The target is translation initiation factor 2 subunit alpha from unclassified Theionarchaea: MIKKREYPDVGDFVIGTVQDVFPYGAFVKLDEYDKVGMIHIKEISSAWVKNIRNHVREGQKVVTKVLRVSADRGHIDLSLRRTTAQQRKWKIQQYKREKKAEKLLEYYAGEYNLSEKELSQNIINPLEEKFDSVLEGMEEIMRDQNLLTIVPEKYRESFYELLAANVEIPSVEITGYLDVTCPQRNGVDIIKKALMDVEKDDITIQLVGTPRYMVKVEAEDYKTAEEVLREVHEHVASVIENHDGEVKFTRK

The starting design is a 67-residue minibinder: GGEGGNITAEEAMEKIRAAKTGEDYDAVFKMVQRMSPENRAELFARLPELTDERKRLHLNAAIYYAE

Co-folded model of the target and the binder:
């Protein structure tokens, strides 16, 4: 079985089930850890909360942000209000991908007659030693096949075929807005050219309403995505401003 | 009781051991907020005496948020 960390890290998003609801907060059994955390009443909503039961119920699945871990006190502070809808969706998708990876390994073990011990010793433990999780290891092997040497030679071909058929390289998507005006006689053509210069498979640009264009960037992580979005903004601004136009950037 | 009384760790322990409803747990939470820091520290040291995990979680939270 895939091992889990004893405690989450501060800043992590965690999935849990509301266990108890009381006027001062809610206790949440963490699905990914053998721990119970708490959402204090002040962390339920950004607005004043008259009745906590209007916001959370016992048995409800929630995604919360870890604010503080006090292992010496046995306390984990969680926040619902500091978790955006986008972050909740992302976390749920990651959890589903992890569960799919577990089932994929079970399937592989069945197909190649590996016991749980053999699966752990030959696949799971080597990947967990090098990476934060088995899922991360699978993804990194798909990015760089040289990492397949982590797996014993006996299993490399079959394991790689499994990954190639079932594992997609993860990506993130961010959105920004460009408000673009160009008062030249051929300004529409200038704007069109500037936008076409930067549009490609991982960068989508849509007119949402004059003068606003929505820019979506897909990349392997948020740092890369932010860098690409910045480069898009800088290029479009350079072209437009050279023609006496104006570009305003807003991050969603 | 606000009769100049200083709520003791034993009083809080008796209350949490008897707690059954959400209303009971809310009353314990409020009781702990009124305790002196000295008596809350004693209460914290006594947390291991509670074998019921849920009662221990509630009392620990009450102490934690009183600080």
């Amino acid at each position: 079985m895939i091992k889990k960390r004893e405690y989450p890290d501060v800043g992590d998003f965690v999935i849990g089930t509301v266990q108890d609801v009381f006027p001062y907060g809610a206790f949440v059994k963490l699905d990914e850890y053998d721990k119970v955390g708490m959402i204090h009443i002040k962390e339920i909503s950004s607005a004043w909360v008259k009745n906590i039961r209007n916001h959370v119920r016992e048995g409800q699945k929630v995604v919360t942000k870890v604010l503080r871990v006090s292992a010496d006190r046995g306390h984990i502070d969680l926040s619902l209000r500091r978790t955006t809808a986008q972050q909740r969706k992302w976390k749920i998708q990651q959890y589903k991908r992890e569960k799919k990876a577990e089932k994929l390994l079970e399937y592989y073990a069945g197909e190649y007659n590996l016991s749980e011990k053999e699966l752990s010793q030959n696949i799971i433990n080597p990947l967990e030693e090098k990476f934060d999780s088995v899922l991360e290891g699978m993804e990194e092997i798909m990015r760089d096949q040289n990492l397949l040497t982590i797996v014993p030679e006996k299993y490399r071909e079959s394991f790689y075929e499994l990954l190639a058929a079932n594992v997609e390289i993860p990506s993130v998507e961010i959105t920004g807005y460009l408000d673009v005006t160009c008062p030249q006689r051929n300004g529409v053509d200038i704007i069109k050219k500037a936008l076409m210069d930067v549009e490609k498979d991982d960068i989508t640009i849509q007119l949402v309403g004059t003068p606003r264009y929505m820019v979506k960037v897909e990349a392997e992580d948020y740092k890369t995505a932010e860098e690409v979005l910045r480069e898009v903004h800088e290029h479009v601004a350079s072209v437009i401003e050279n023609h006496d136009g104006e570009v305003k950037f807003t991050r969603k | 009781g606000g009769e100049g009384g200083n709520i003791t760790a034993e009083e809080a322990m008796e209350k949490i051991r008897a707690a059954k409803t959400g209303e009971d747990y809310d009353a314990v939470f409020k009781m702990v907020q009124r305790m002196s820091p000295e008596n809350r520290a004693e209460l914290f040291a006594r947390l291991p005496e509670l074998t019921d995990e849920r009662k221990r979680l509630h009392l620990n939270a009450a102490i934690y948020y009183a600080e």

The site is a largely β-stranded surface of the target, where F22, F27, V36 and M38 offer hydrophobic contact, bordered by P23, Y24 and the polar D20, H40, R68, R73, H75 and D77. The binder meets it mainly through helix 4, supported by helices 2 and 3. All structures and effects described here are computed, and none has experimental confirmation. Each variant is compared with the parent sequence, the best design up to that point. Residues belong to the binder unless assigned to the target.

Modeling suggests that, upon F29V, H58W and N60Q, the binder loses much of its affinity. In the parent, F29 rests on target Y24, H58 lies against target F22 and F27, and N60 hydrogen-bonds to the backbone of target R73. The variant has no reliable pose, so the cause is unresolved.

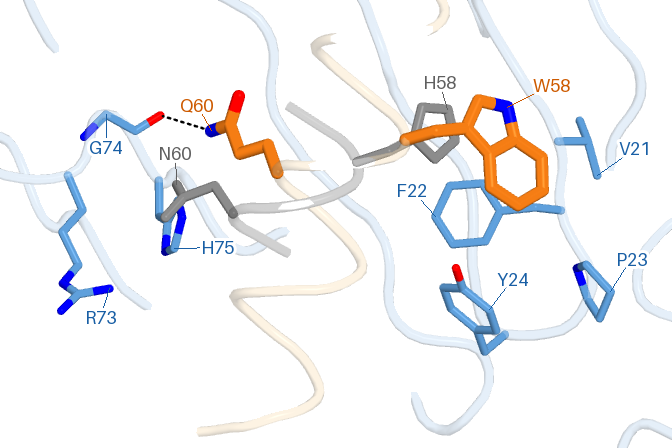
H58W and N60Q near target F22, Y24 and R73, with old side chains gray, new ones orange and target residues blue. The close-ups each come from a single predicted structure, whose polar contacts are dashed; the description keeps to bonds found in a majority of the models.

Once D26I, H58M and A61F are introduced, the predicted binding becomes far weaker. D26 originally touches target P23, and A61 target F27 and M38. Again the binder cannot be placed with confidence. Both variants replace H58, which hints at its importance without isolating it.

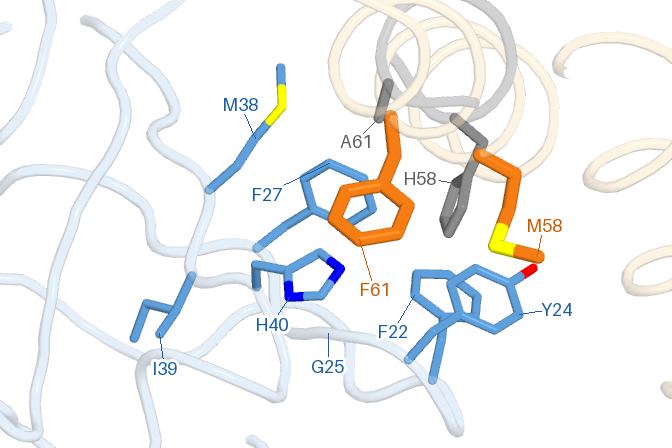
A61F and H58M beside target F22, F27 and M38.

F44K with R54K leaves the binder likely on par with the parent sequence. In helix 3, K44 still contacts target R73 but brings a like charge close, while K54 trades a salt bridge with target D20 for contact with target F22. Neither apparent drawback registers overall, and the pair is not kept.

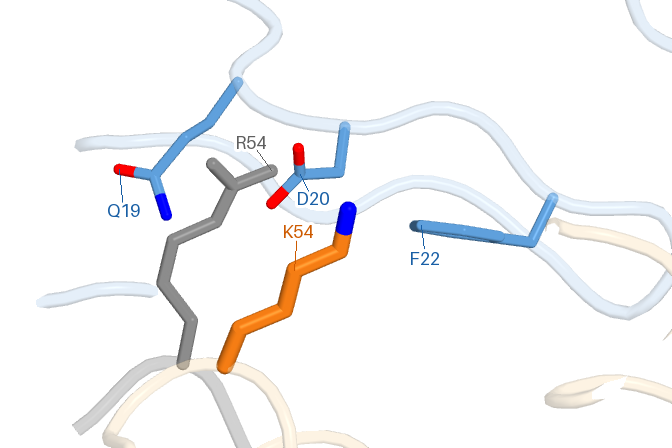
R54K near target D20 and F22.

With F29W and R54K, the modeled binder holds the target more firmly. The larger ring of W29 in helix 2 retains target Y24 and also reaches target M38. K54 lies against target D20 without the salt bridge, and Y64 gains a hydrogen bond to target S70. The added hydrophobic coverage is a plausible cause, and both substitutions enter the parent sequence.

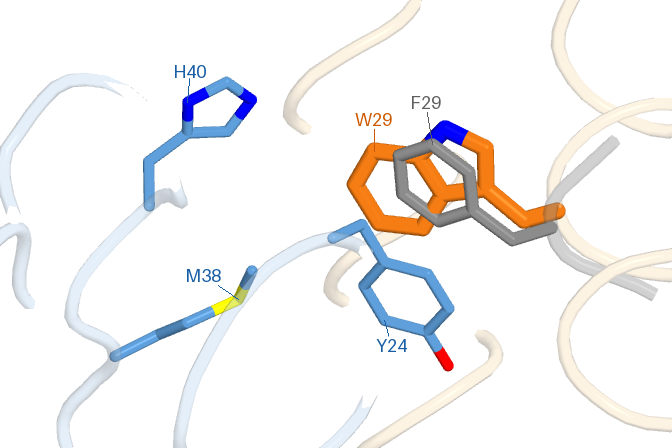
F29W with target Y24, M38 and H40.

On this prediction, W29V, Y65K and E67D would make binding much weaker. V29 no longer reaches target M38. Y65 had covered target M38, H40 and H75 and hydrogen-bonded to target D77, whereas K65 only grazes target H40. Since D67 preserves the salt bridge to target R73, the missing rings are the likelier explanation.

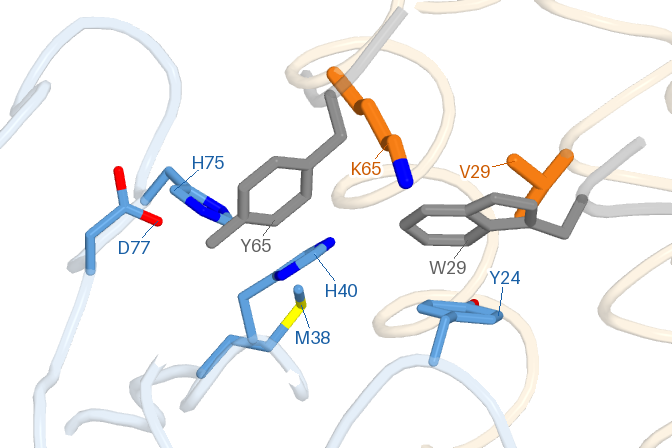
Y65K and W29V near target Y24, M38, H40 and D77.

The computed outcome for G22P with N60S is a large loss. P22 brushes target F22 and R53, where glycine made no steady contact, and S60 bonds to target H75 instead of the backbone of target R73. H58 meanwhile loses its packing against target F22 and F27, perhaps because this combination seats helix 4 differently.

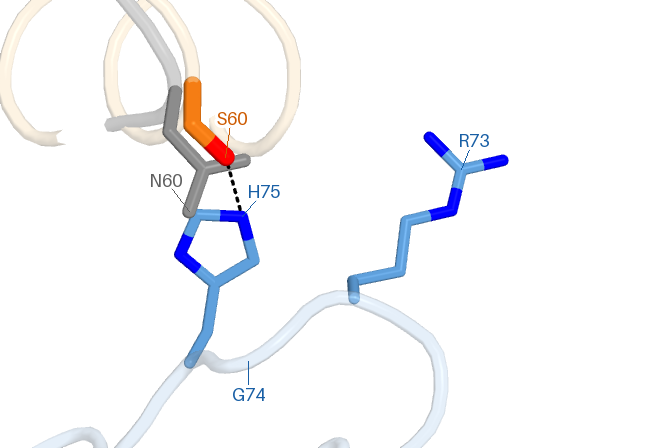
N60S beside target R73, G74 and H75.

Modeling suggests that, upon N60S and A61Y, the binder retains about the same affinity. S60 again bonds to target H75. Where alanine touched only target F27, Y61 also covers target M38 and H75 and hydrogen-bonds to the backbone of target I76. Lost contacts of Y64 with target S70 and of Y65 with target H75 may offset this, and the parent stands.

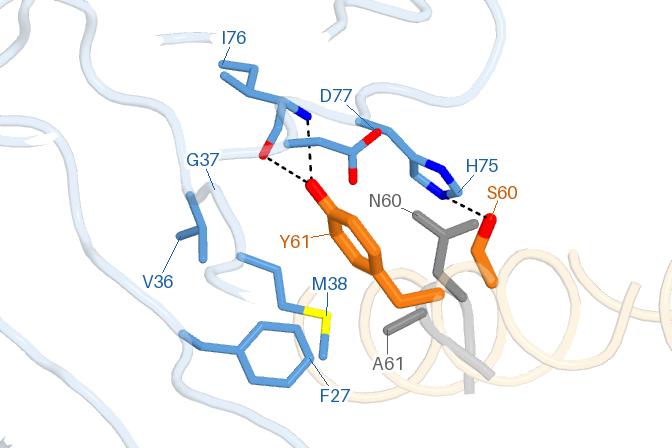
A61Y and N60S among target F27, M38, H75 and I76.

Once W29H and Q33E are introduced, the design is expected to bind more weakly. Position 33 makes no steady contact in either form. The smaller, more polar H29 keeps target Y24 but loses target M38, consistent with a preference for tryptophan's reach.

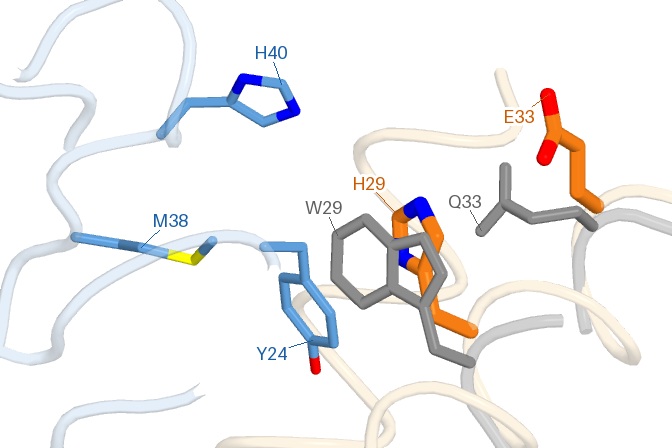
W29H and Q33E, shown with target Y24, M38 and H40.

F44H with Y64F yields a binder likely looser than the parent sequence. H44 scarcely meets target R73, against which phenylalanine had packed. F64 still lies on target R68 and H75 but, lacking a hydroxyl, forfeits hydrogen bonds to target R68, S70 and D77. Either loss could account for the decline.

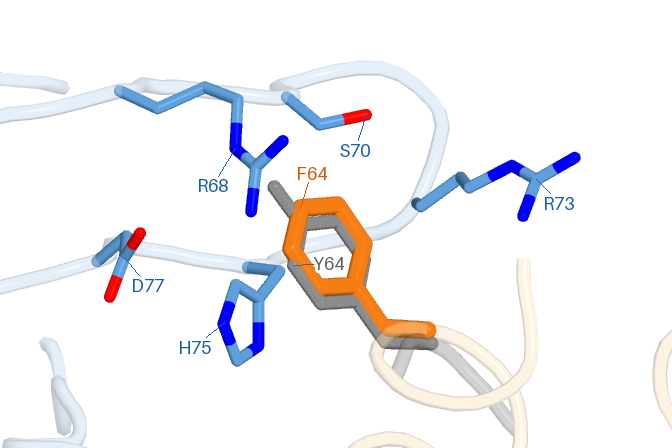
Y64F near target R68, S70, H75 and D77.

With F44L, E53R and I63L, the modeled binder holds the target less firmly. L44 maintains contact with target R73, L63 skims that residue as isoleucine did, and R53 gives up a marginal contact with target V36. These small differences do not explain the result well.

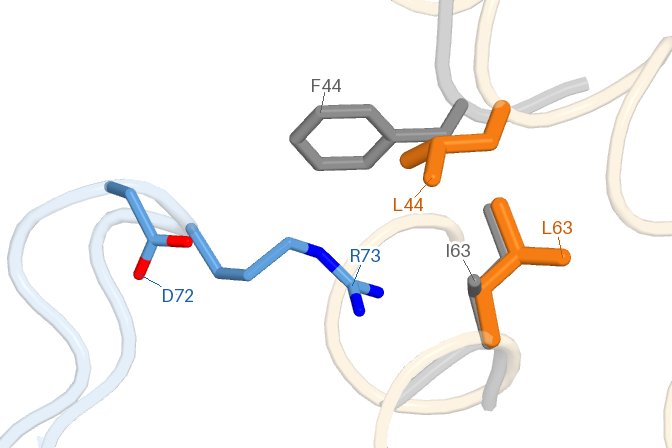
F44L and I63L beside target D72 and R73.

On this prediction, K55L, N60S and A61Y would make binding stronger. S60 bonds to and lies against target H75, while Y61 again spans target F27, M38 and H75 and bonds to the backbone of target I76. Y64 lets go of target S70 and D77. Only K55L distinguishes this variant from the earlier neutral pair, yet neither K55 nor L55 steadily touches the target. Its benefit may be indirect, perhaps through stabilizing helix 4. All three are carried forward.

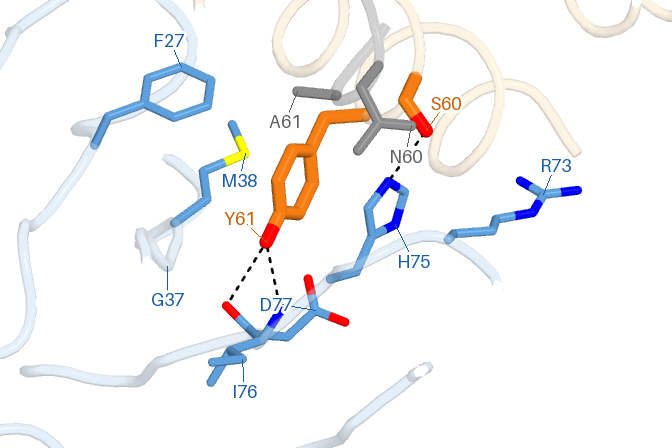
A61Y and N60S with target F27, M38, H75 and I76.

The computed outcome for W29F, L55K and Y61A is a large loss. These reversions remove both rings' contact with target M38, along with the hold of Y61 on target H75 and I76. Y64 regains target D77, but that appears insufficient to compensate.

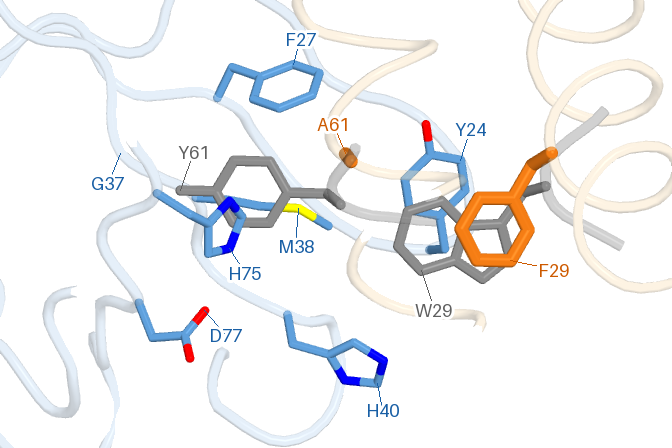
Y61A and W29F near target Y24, F27, M38 and H75.

Modeling suggests that, upon G22P and E67Q, the binder gains affinity. The proline ring in helix 2 settles on target F22, which glycine only grazed. Q67, in the terminal loop, gives up the salt bridge to target R73, and H58 loses contact with target Y24. Since G22P earlier accompanied a large loss, any benefit from it seems to depend on the surrounding sequence. Both substitutions join the parent.

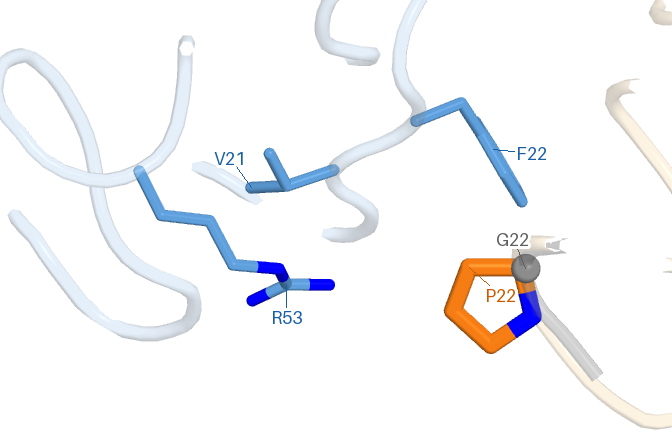
G22P beside target V21, F22 and R53.

Once L57M and Y61H are introduced, the predicted binding becomes far weaker. M57 contacts target F27 and V36 just as leucine did. H61 keeps the packing partners of tyrosine but loses the hydrogen bond to the backbone of target I76, probably because it is shorter. That bond may matter, although the more flexible methionine could also contribute.

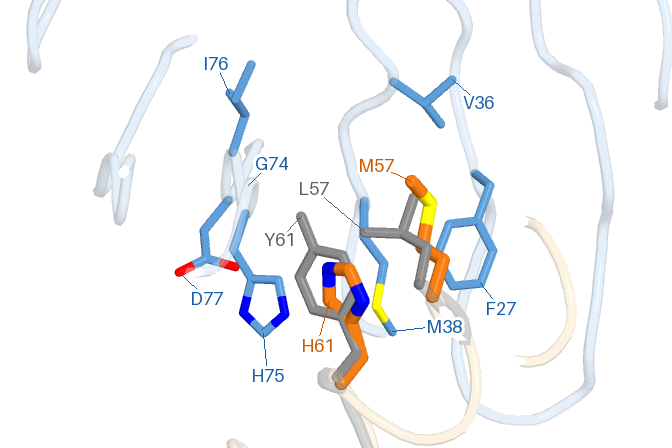
Y61H and L57M among target F27, V36, M38 and I76.

S60D with Y65S gives a binder likely much looser than the parent sequence. D60 keeps target H75 and adds a salt bridge to target R73. S65, however, hardly reaches target H40 and loses the hydrogen bond to target D77. As with lysine here, the result suggests that a ring bearing a distant hydroxyl is difficult to replace.

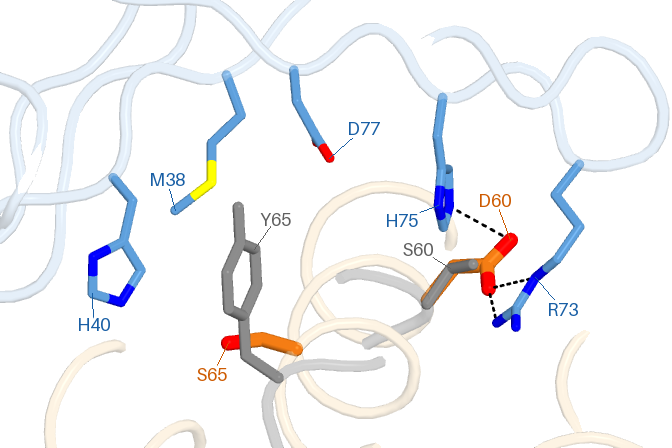
S60D and Y65S near target H40, R73, H75 and D77.

With D26Y and L57W, the modeled binder holds the target far less firmly. Y26 extends from target P23 to target Y24, and W57 adds target Q19 to the partners of leucine. The contacts increase and so do not explain the loss, though the bulkier rings may fit poorly.

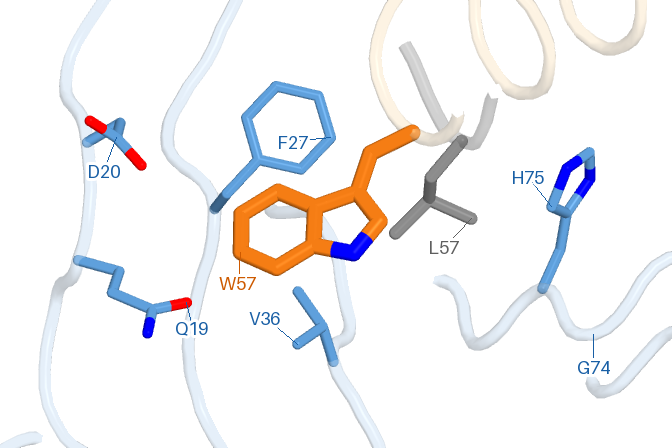
L57W with target Q19, F27 and V36.

On this prediction, Y25R and Y61F would make binding weaker. R25 keeps target F22 but loses target Y24, and L57 slips off target F27. F61 preserves the packing of tyrosine but cannot bond to the backbone of target I76, which again points to the hydroxyl without isolating it.

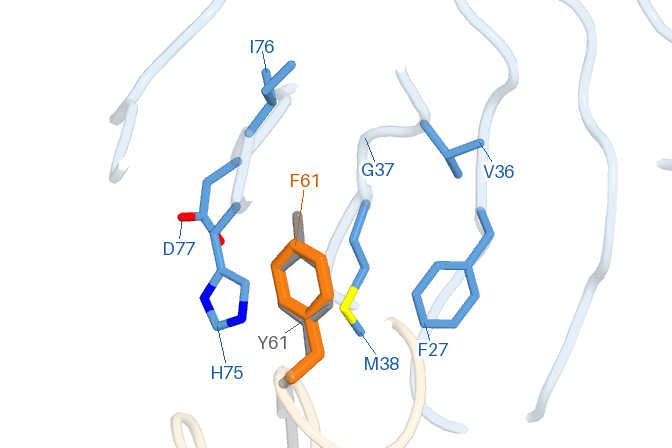
Y61F among target F27, M38, H75 and I76.

The best design overall carries G22P, F29W, R54K, K55L, N60S, A61Y and E67Q. It has a confidently modeled interface and is predicted to bind far better than the starting design.

Its sequence is: GGEGGNITAEEAMEKIRAAKTPEDYDAVWKMVQRMSPENRAELFARLPELTDEKLRLHLSYAIYYAQ

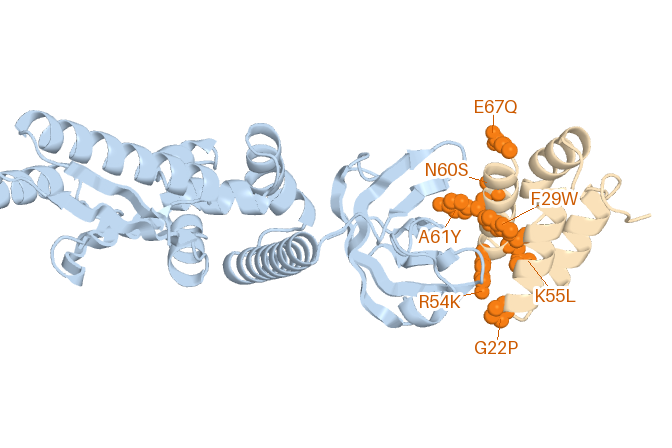
The whole final complex, with the target pale blue, the binder pale orange and side chains that differ from the start as orange spheres.

For this target, the predictions favor aromatic side chains that combine packing with hydrogen bonding, although most of the evidence comes from grouped substitutions. Y61 covers target F27, M38 and H75 and bonds to the backbone of target I76, while Y64 engages target R68 and H75, and Y65 target H40 and D77. W29 bridges target Y24 and M38, and P22, Y25 and H58 surround target F22. Leucine is favored at 57, against target F27 and V36, and also at 55, away from the interface. The small polar S60 suits target H75 when accompanied by L55 and Y61.

Salt bridges appear less decisive: K54 pairs with target D20 in the final model, but the bridge from position 67 can be given up. The predictions discourage smaller residues at 29, removal of the tyrosines or their hydroxyls, replacement of H58, and added bulk at 26 and 57 together.